The target is a LysR-type helix-turn-helix domain protein from Clostridia, and the sequence here may be just one domain of it. The site is a mostly helical surface where hydrophobic side chains lie among charged ones, with a small contribution from the N-terminal stretch.

Target sequence: MQIKFKLWIENDDGELIIGEGLLKLLLAIKETGSISKASKKLDMSYRTAWGKLKKVEDRLDCNLIEKKSGGESGGGTTLTHNGEKLLENYINLYDKTDNFVQKQFLDLLETTDLCE

The starting binder is a nanobody: EVQLVESGGGLVQPGGSLRLSCAASGFAIEFRTMAWFRQAPGKEREFVAESDPFGDTKYGASVVGRFTMSRDDSKNTVYLQMNSLRAEDTAVYYCAAGLSGYSEESYKYWGQGTLVTVSS

Structure prediction before any mutation:
Amino acid sequence: MQIKFKLWIENDDGELIIGEGLLKLLLAIKETGSISKASKKLDMSYRTAWGKLKKVEDRLDCNLIEKKSGGESGGGTTLTHNGEKLLENYINLYDKTDNFVQKQFLDLLETTDLCE
Amino acid sequence: EVQLVESGGGLVQPGGSLRLSCAASGFAIEFRTMAWFRQAPGKEREFVAESDPFGDTKYGASVVGRFTMSRDDSKNTVYLQMNSLRAEDTAVYYCAAGLSGYSEESYKYWGQGTLVTVSS
């Protein structure tokens, strides 16, 4: 038996900053270098992916993505320094949270029977 | 503490099969690219296989068609099924983890390795 959880971060107004969905989108952009390819990889429309990124950038008042060299005709996209930091920090927080939750759950099982 | 622990290595005859496992602790593999590398004695470390968080896999040219990598996020474990083994597959096999990557410079965490020997 193991415990599962979801982790997301909101601003003070209760608006989403980052959860699993944006995390996977940033990872896919980092891997593919393209919002279009990233959206296909995640089975969402380009418009949905762009909209998610834009909303979070507005809420944070900073850019998470930027155009790669190659200008208008190049079409490449990469994470900004802030995008990289957000990605790494969320994953590190997730890992620490998961370790803590698993330990607490094991301690609970040792002191409490959950089934007859 | 972060660990990757490989297992399943051993001695096998040419043409045989072997399944390697790599159990991760201290982090969730769910959001990471996981990979296998190998190093034969006196040789450079060689890319074998990679599995990304999106279900895509890539293989080194020397093993494509013979090896299959899989992952089980619920067990925090990755596997390498090695079929049609050859003498040149003899190596120490390493498990690695990173956010993205195809080169070994992109991987942050590494296991200690498990030895696979293919010999008559």

Numbering runs sequentially along each chain, with no antibody scheme. Every structure and outcome below is a computational prediction, and none has been measured.

The first variant carries R32W in CDR1, and our model suggests that it hinders recognition of the target. The binder's Arg32 forms a salt bridge with target Asp95, which a neutral tryptophan cannot replace. That loss is a plausible cause, but the variant cannot be placed reliably on the target, so its contacts are unknown.

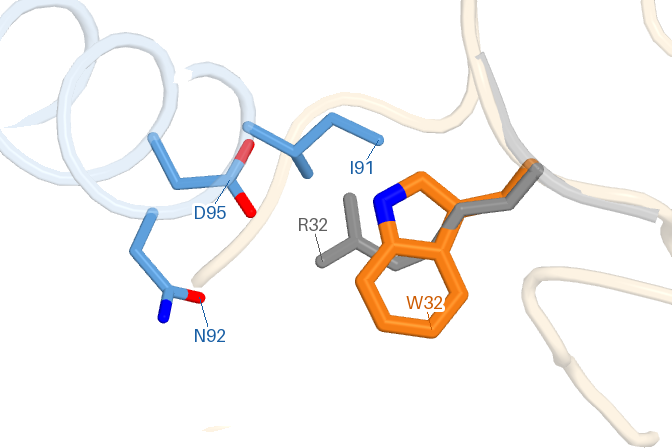
R32W near target Ile91, Asn92 and Asp95, with the old side chain in gray, the new one in orange and target residues in blue. Only one of the repeated predictions is pictured each time, with dashes for its possible hydrogen bonds; the description keeps to bonds found in a majority of the models.

For G26K and F27I together, also in CDR1, the predicted binding call is an improvement. Lys26, like the glycine before it, only grazes target Asp95 and Asn99. Ile27 settles against Asp95, which phenylalanine hardly reaches. That points toward position 27, though this variant cannot separate the swaps. Both carry forward into the best design so far.

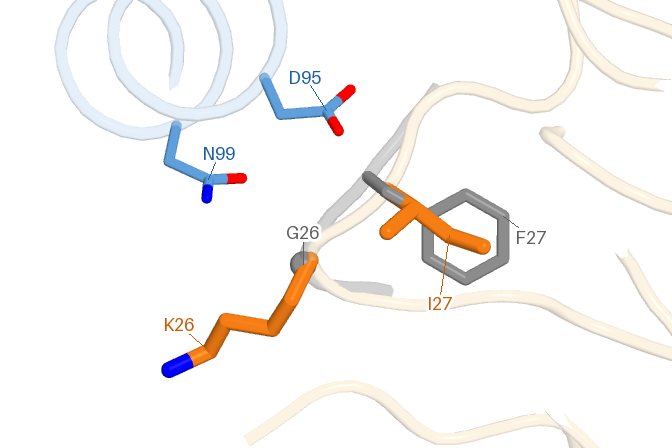
G26K and F27I beside target Asp95 and Asn99.

In comparison to the best design so far, the binder carrying E50D in CDR2 and L99N in CDR3 shows a predicted loss of affinity. Shortening Glu50 withdraws a negative charge from target Glu31, which seems harmless. However, Leu99 rests against target Leu27, Lys30, Leu87 and Ile91, while polar Asn99 finds no lasting partner. The backbone hydrogen bond from the binder's Gly101 to Glu31 also disappears. I suspect the lost hydrophobic packing, but neither swap is isolated.

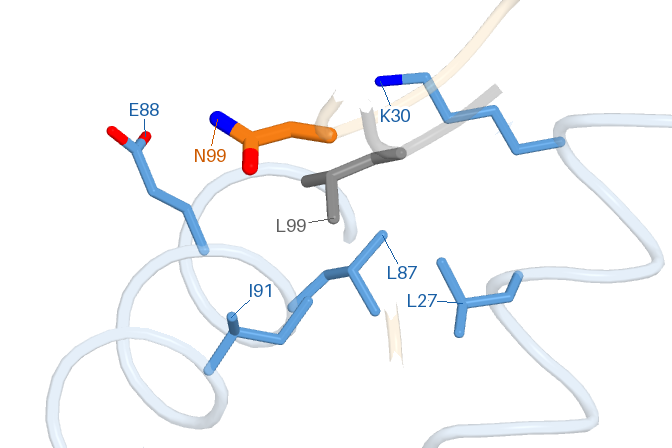
L99N with target Leu27, Lys30, Leu87, Glu88 and Ile91.

Under F31Y in CDR1, modelled affinity hardly moves. The binder's Phe31 lies against target Glu20, Leu23, Lys24 and Tyr94. Tyrosine keeps most of this packing and hydrogen bonds to Glu20, but lets go of Lys24. The new bond may simply repay the cost of taking a hydroxyl out of water.

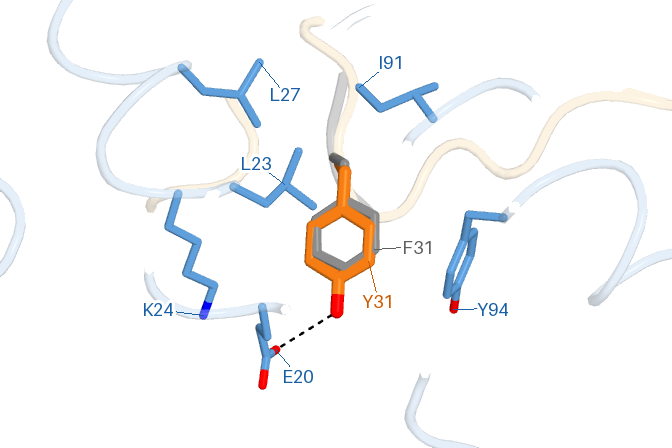
F31Y among target Glu20, Leu23, Lys24 and Tyr94.

The variant pairing K26R with F31Y is predicted to bind about as well as the best design so far. Arg26 makes a backbone hydrogen bond with target Asn99, and Tyr31 bonds to Glu20, this time keeping Lys24 as well. Extra hydrogen bonds evidently need not add up to an advantage, and neither swap is kept.

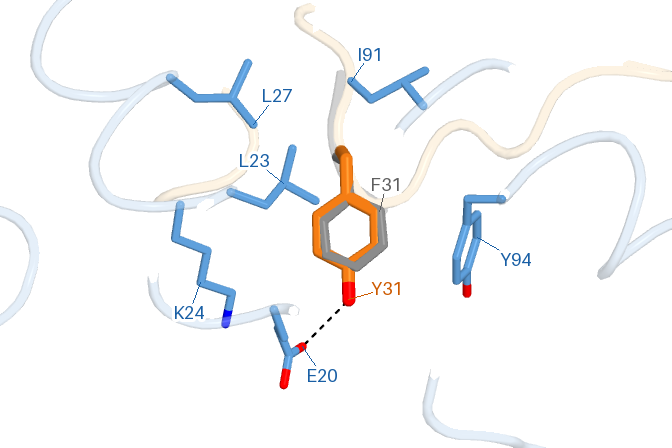
F31Y in the variant with K26R, shown with target Glu20, Leu23, Lys24 and Tyr94.

Our model suggests that F54Y in CDR2 weakens recognition. The binder's Phe54 nestles among target Lys24, Leu27, Ala28, Lys41 and Leu42. Tyrosine hydrogen bonds to the backbone of Lys24 and Ala28 but loses Leu27. In CDR3, Ser100 comes off target Lys30 and Gly101 loses its bond to Glu31. Accommodating the hydroxyl probably shifts the binder enough to spoil neighboring contacts.

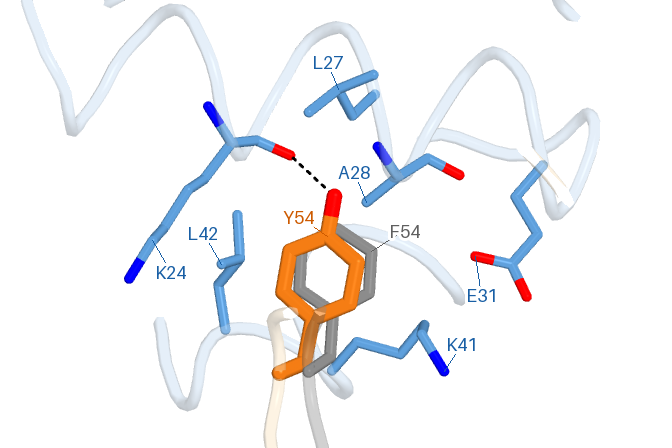
F54Y surrounded by target Lys24, Leu27, Ala28, Lys41 and Leu42.

With F54I, the computed call is much weaker binding. Isoleucine still reaches target Ala28, Lys41 and Leu42, but not Lys24 or Leu27. Elsewhere, the binder's Phe31 trades Lys24 for Ile91 and its Asp52 presses against Glu31, while Leu99 loses Leu27 and Gly101 loses its hydrogen bond. Hydrophobicity alone seems insufficient here, since the pocket appears to need the reach of a flat ring.

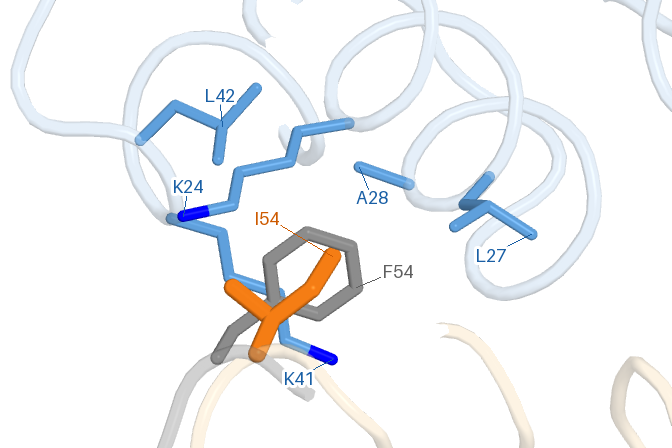
F54I with target Lys24, Leu27, Ala28, Lys41 and Leu42.

Compared with the best design so far, the L99F binder is expected to lose affinity. The ring lies against target Glu88 and Ile91, abandoning Leu27, Lys30 and Leu87. The binder's Phe31 also loses Lys24, and the Gly101 bond to Glu31 breaks. Phenylalanine is likely too bulky or rigid for the space that leucine fills.

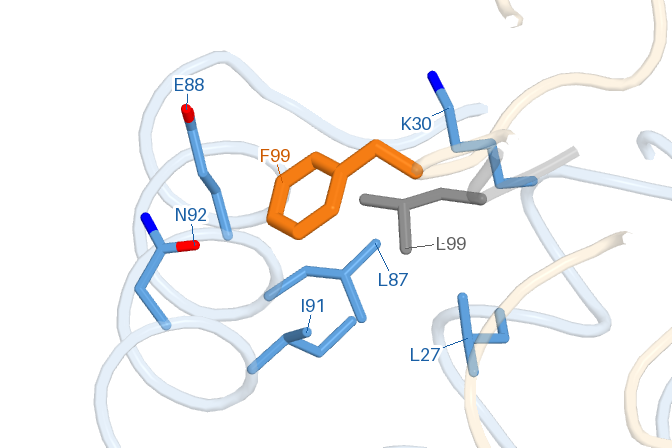
L99F near target Leu27, Lys30, Leu87, Glu88 and Ile91.

Under A28V in CDR1, predicted affinity moves upward. The binder's Ala28 touches target Tyr94 and makes a backbone hydrogen bond with Asp95. Valine keeps both and extends to Asp98, so its extra methyl groups plausibly fill spare room along this helix. Although Phe54 slips away from target Lys24, this becomes the best design so far.

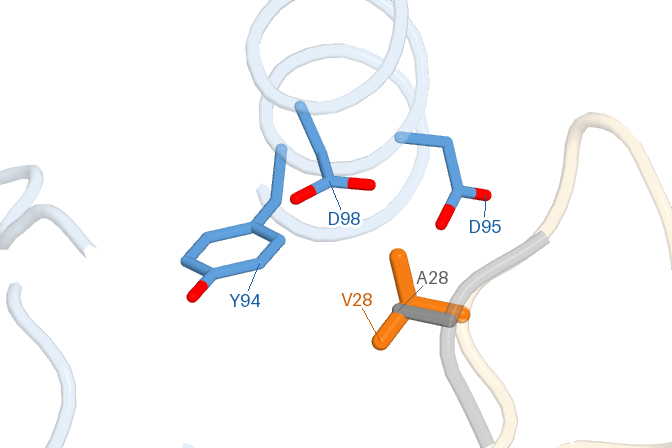
A28V against target Tyr94, Asp95 and Asp98.

The I27F variant, which restores the original residue, is a weaker binder in the model than the best design so far. Snug contact with target Asp95 shrinks to a glancing one, and the return of Phe54 to Lys24 does not compensate. This isolates position 27 and supports the idea that isoleucine contributed to the earlier double swap.

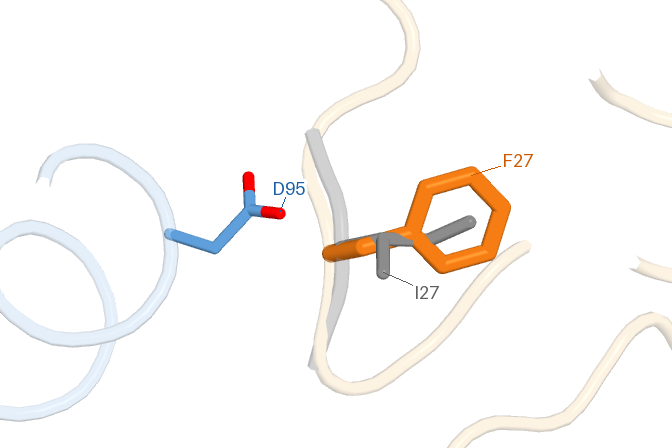
I27F next to target Asp95.

Our model suggests that F31Y, now alongside Val28, has little effect on recognition. Tyrosine again bonds to target Glu20 and stays against Leu23 and Tyr94, while giving up Lys24, which Phe54 regains. The two aromatic residues look interchangeable here, and phenylalanine stays.

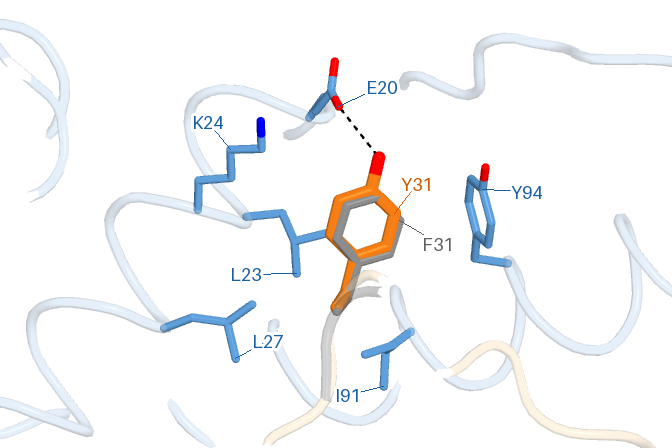
F31Y in the Val28 design, with target Glu20, Leu23, Lys24 and Tyr94.

For F31K, the predicted call is far weaker binding. You might expect lysine to pair with target Glu20, but the swap removes the ring that covers Leu23 and Tyr94, and a thin, charged chain is probably a poor substitute. The model finds no trustworthy binding arrangement, so the new contacts cannot be read.

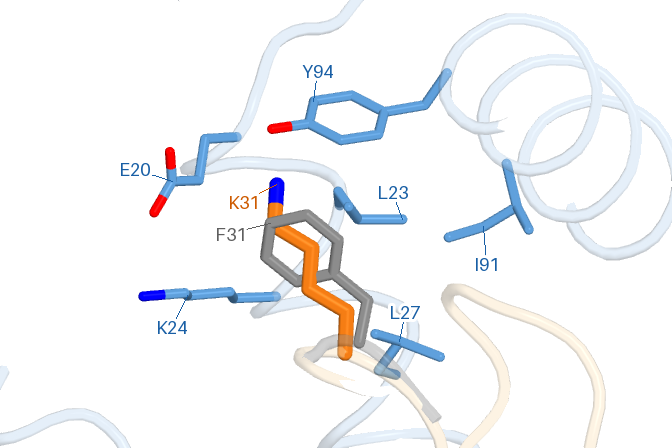
F31K laid onto the earlier design's pose, with target Glu20, Leu23, Lys24 and Tyr94.

Against the best design so far, the binder carrying K26S shows essentially no change in computed affinity. In this design Lys26 sits near another positive charge, target Lys103. Serine removes that possible repulsion and just brushes Asp95 and Asn99. Position 26 seems to matter little, and lysine remains.

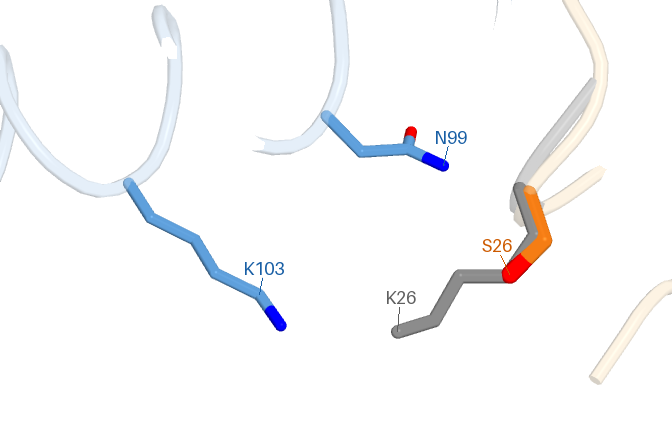
K26S near target Asn99 and Lys103.

Under L99E and S100W in CDR3, modelled affinity drops sharply. Glu99 leaves the target patch around Leu27, Leu87 and Ile91, while Trp100 lies against Glu88, Ile91 and Asn92 instead of serine's partner, Lys30. The binder's Glu30 gains a salt bridge to Lys24, but Ile27 loses Asp95 and Gly101 loses Glu31. A charge in a hydrophobic spot is a likely problem, though the bulky tryptophan may share the blame.

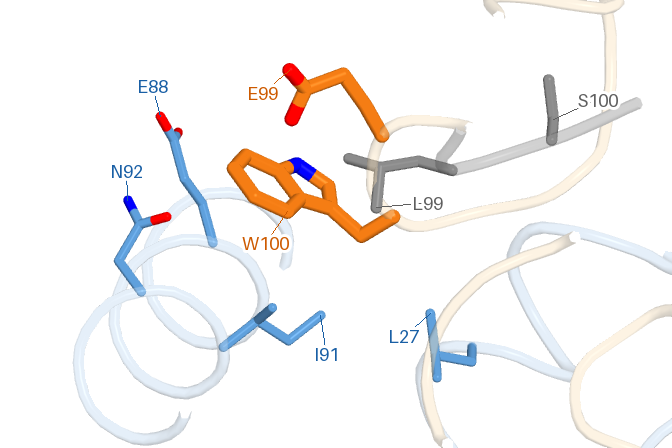
L99E and S100W, with the old binder laid onto the new pose, near target Leu27, Glu88, Ile91 and Asn92.

The K58N variant, altered in CDR2, is predicted to be much the same in binding as the best design so far. Lys58 forms a salt bridge with target Glu31, whereas asparagine makes no persistent contact. The bridge appears dispensable, perhaps because water competes well for both charges. The swap is not adopted.

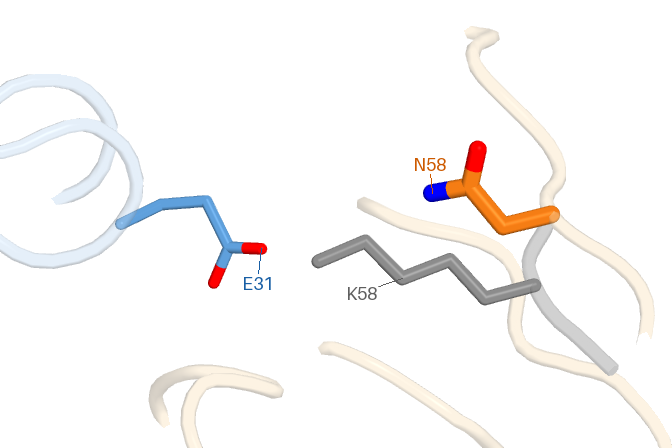
K58N near target Glu31.

Our model suggests that F31R severely hinders recognition. The contacts look attractive: arginine forms a salt bridge with target Glu20, hydrogen bonds to Tyr94 and lies against Leu23 and Tyr94. The binder's Lys108 also pairs with Glu88, although framework Ser74 loses its backbone bond to target Gln2. Taken with the lysine and tyrosine results, this suggests that charge pairing cannot replace a neutral aromatic ring here.

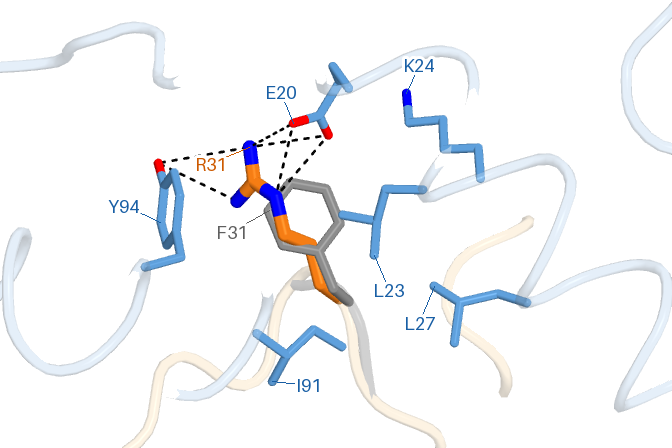
F31R among target Glu20, Leu23, Lys24 and Tyr94.

For Y102G in CDR3, the computed call is improved binding, making this the best design so far. The contacts do not explain it, as neither residue holds on to the target. Phe54 regains target Lys24, but that also happens in variants that bring no benefit. Glycine might let the loop settle more comfortably, though that is a guess.

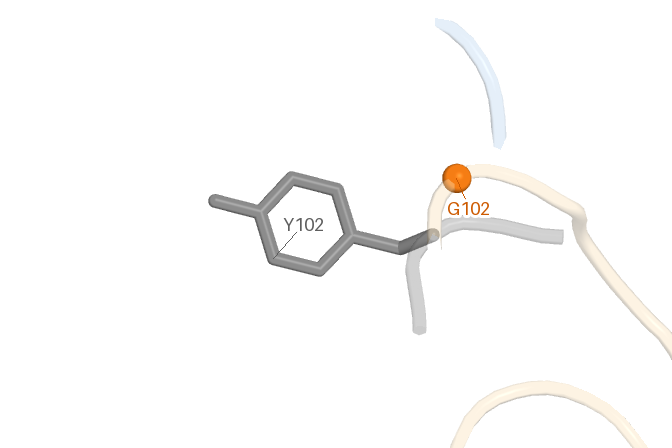
Y102G, with no target residue close enough to be drawn.

Relative to the best design so far, the G101Y binder shows a predicted loss of affinity. Gly101's backbone hydrogen bond to target Glu31 goes, and tyrosine offers no stable contact in return. The binder's Leu99 also loses Lys30 and Leu87, while its Asp52 moves against Glu31. The loop probably needs glycine's small size or backbone freedom to approach this closely.

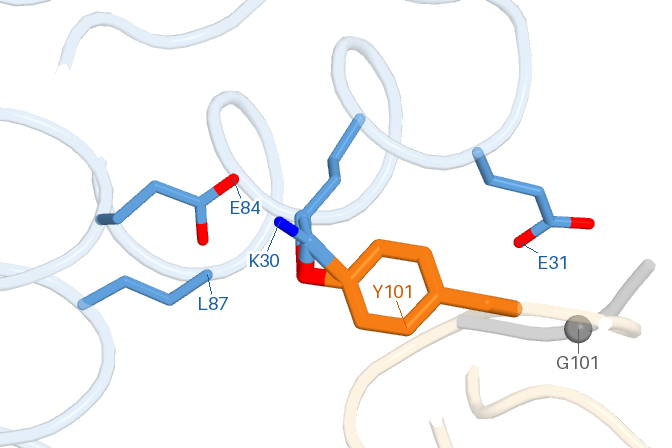
G101Y near target Lys30, Glu31, Glu84 and Leu87.

Under V28D, expected affinity falls steeply. Aspartate keeps the backbone bond to target Asp95, but loses valine's packing with Tyr94 and Asp98 and puts a negative charge beside Asp98. The binder's Phe31 also loses Lys24, and its Leu99 loses Lys30. Repulsion and lost packing together are the likely explanation.

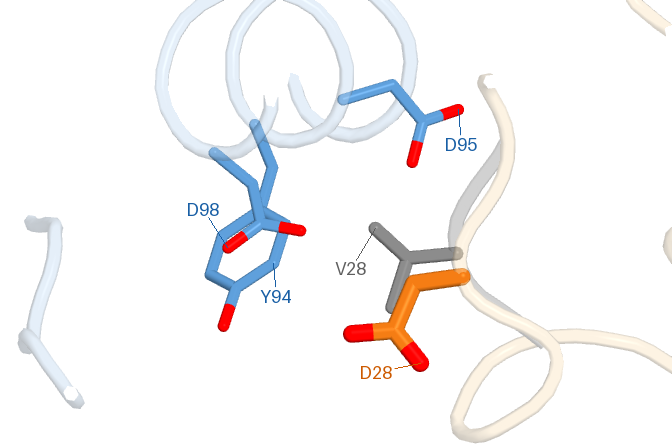
V28D beside target Tyr94, Asp95 and Asp98.

The overall best design carries G26K, F27I, A28V and Y102G. It is predicted to bind far better than the start, with a confidently modelled interface.

Final sequence: EVQLVESGGGLVQPGGSLRLSCAASKIVIEFRTMAWFRQAPGKEREFVAESDPFGDTKYGASVVGRFTMSRDDSKNTVYLQMNSLRAEDTAVYYCAAGLSGGSEESYKYWGQGTLVTVSS

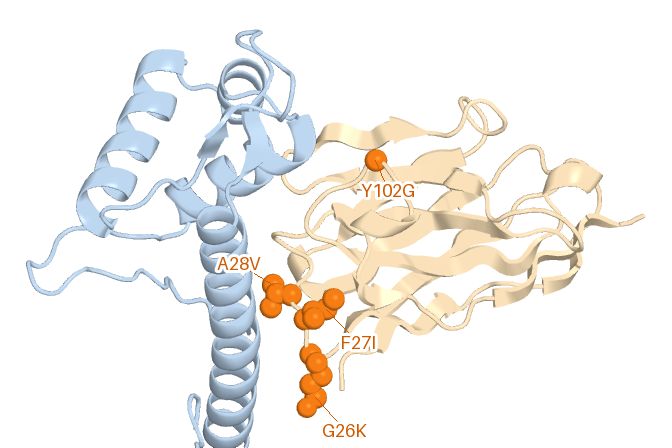
The whole final complex, with the target in pale blue, the binder in pale orange and the side chains that differ from the start as orange spheres.

For this target, the predictions favor an interface built on well-fitted, uncharged side chains. Binder position 31 wants phenylalanine or tyrosine over target Leu23 and Tyr94. Position 54 prefers phenylalanine in the pocket lined by Leu27, Ala28 and Leu42, and position 99 prefers leucine against Leu27, Leu87 and Ile91. Along the target helix bearing Tyr94, Asp95 and Asp98, the branched hydrophobic residues Ile27 and Val28 do best.

Around that core, the predictions favor keeping the binder's Arg32 for its salt bridge to Asp95 and Gly101 for its backbone bond to Glu31. They also prefer glycine at 102, for reasons that remain unclear. The binder's Asp52 and Asp56 pair with target Lys41, and its Glu30 with Lys4, but these are untested. Positions 26 and 58 tolerate the changes tried.

The swaps to avoid, going by the model, are a positive charge at binder position 31, an acid at 28, a hydroxyl or a missing ring at 54, and a bulky ring at 27, 99 or 101. Polar residues at 99 also look poor, though they appear only in double swaps. In none of these variants does a new hydrogen bond or salt bridge bring a predicted gain in binding, so get the shape and packing to fit first.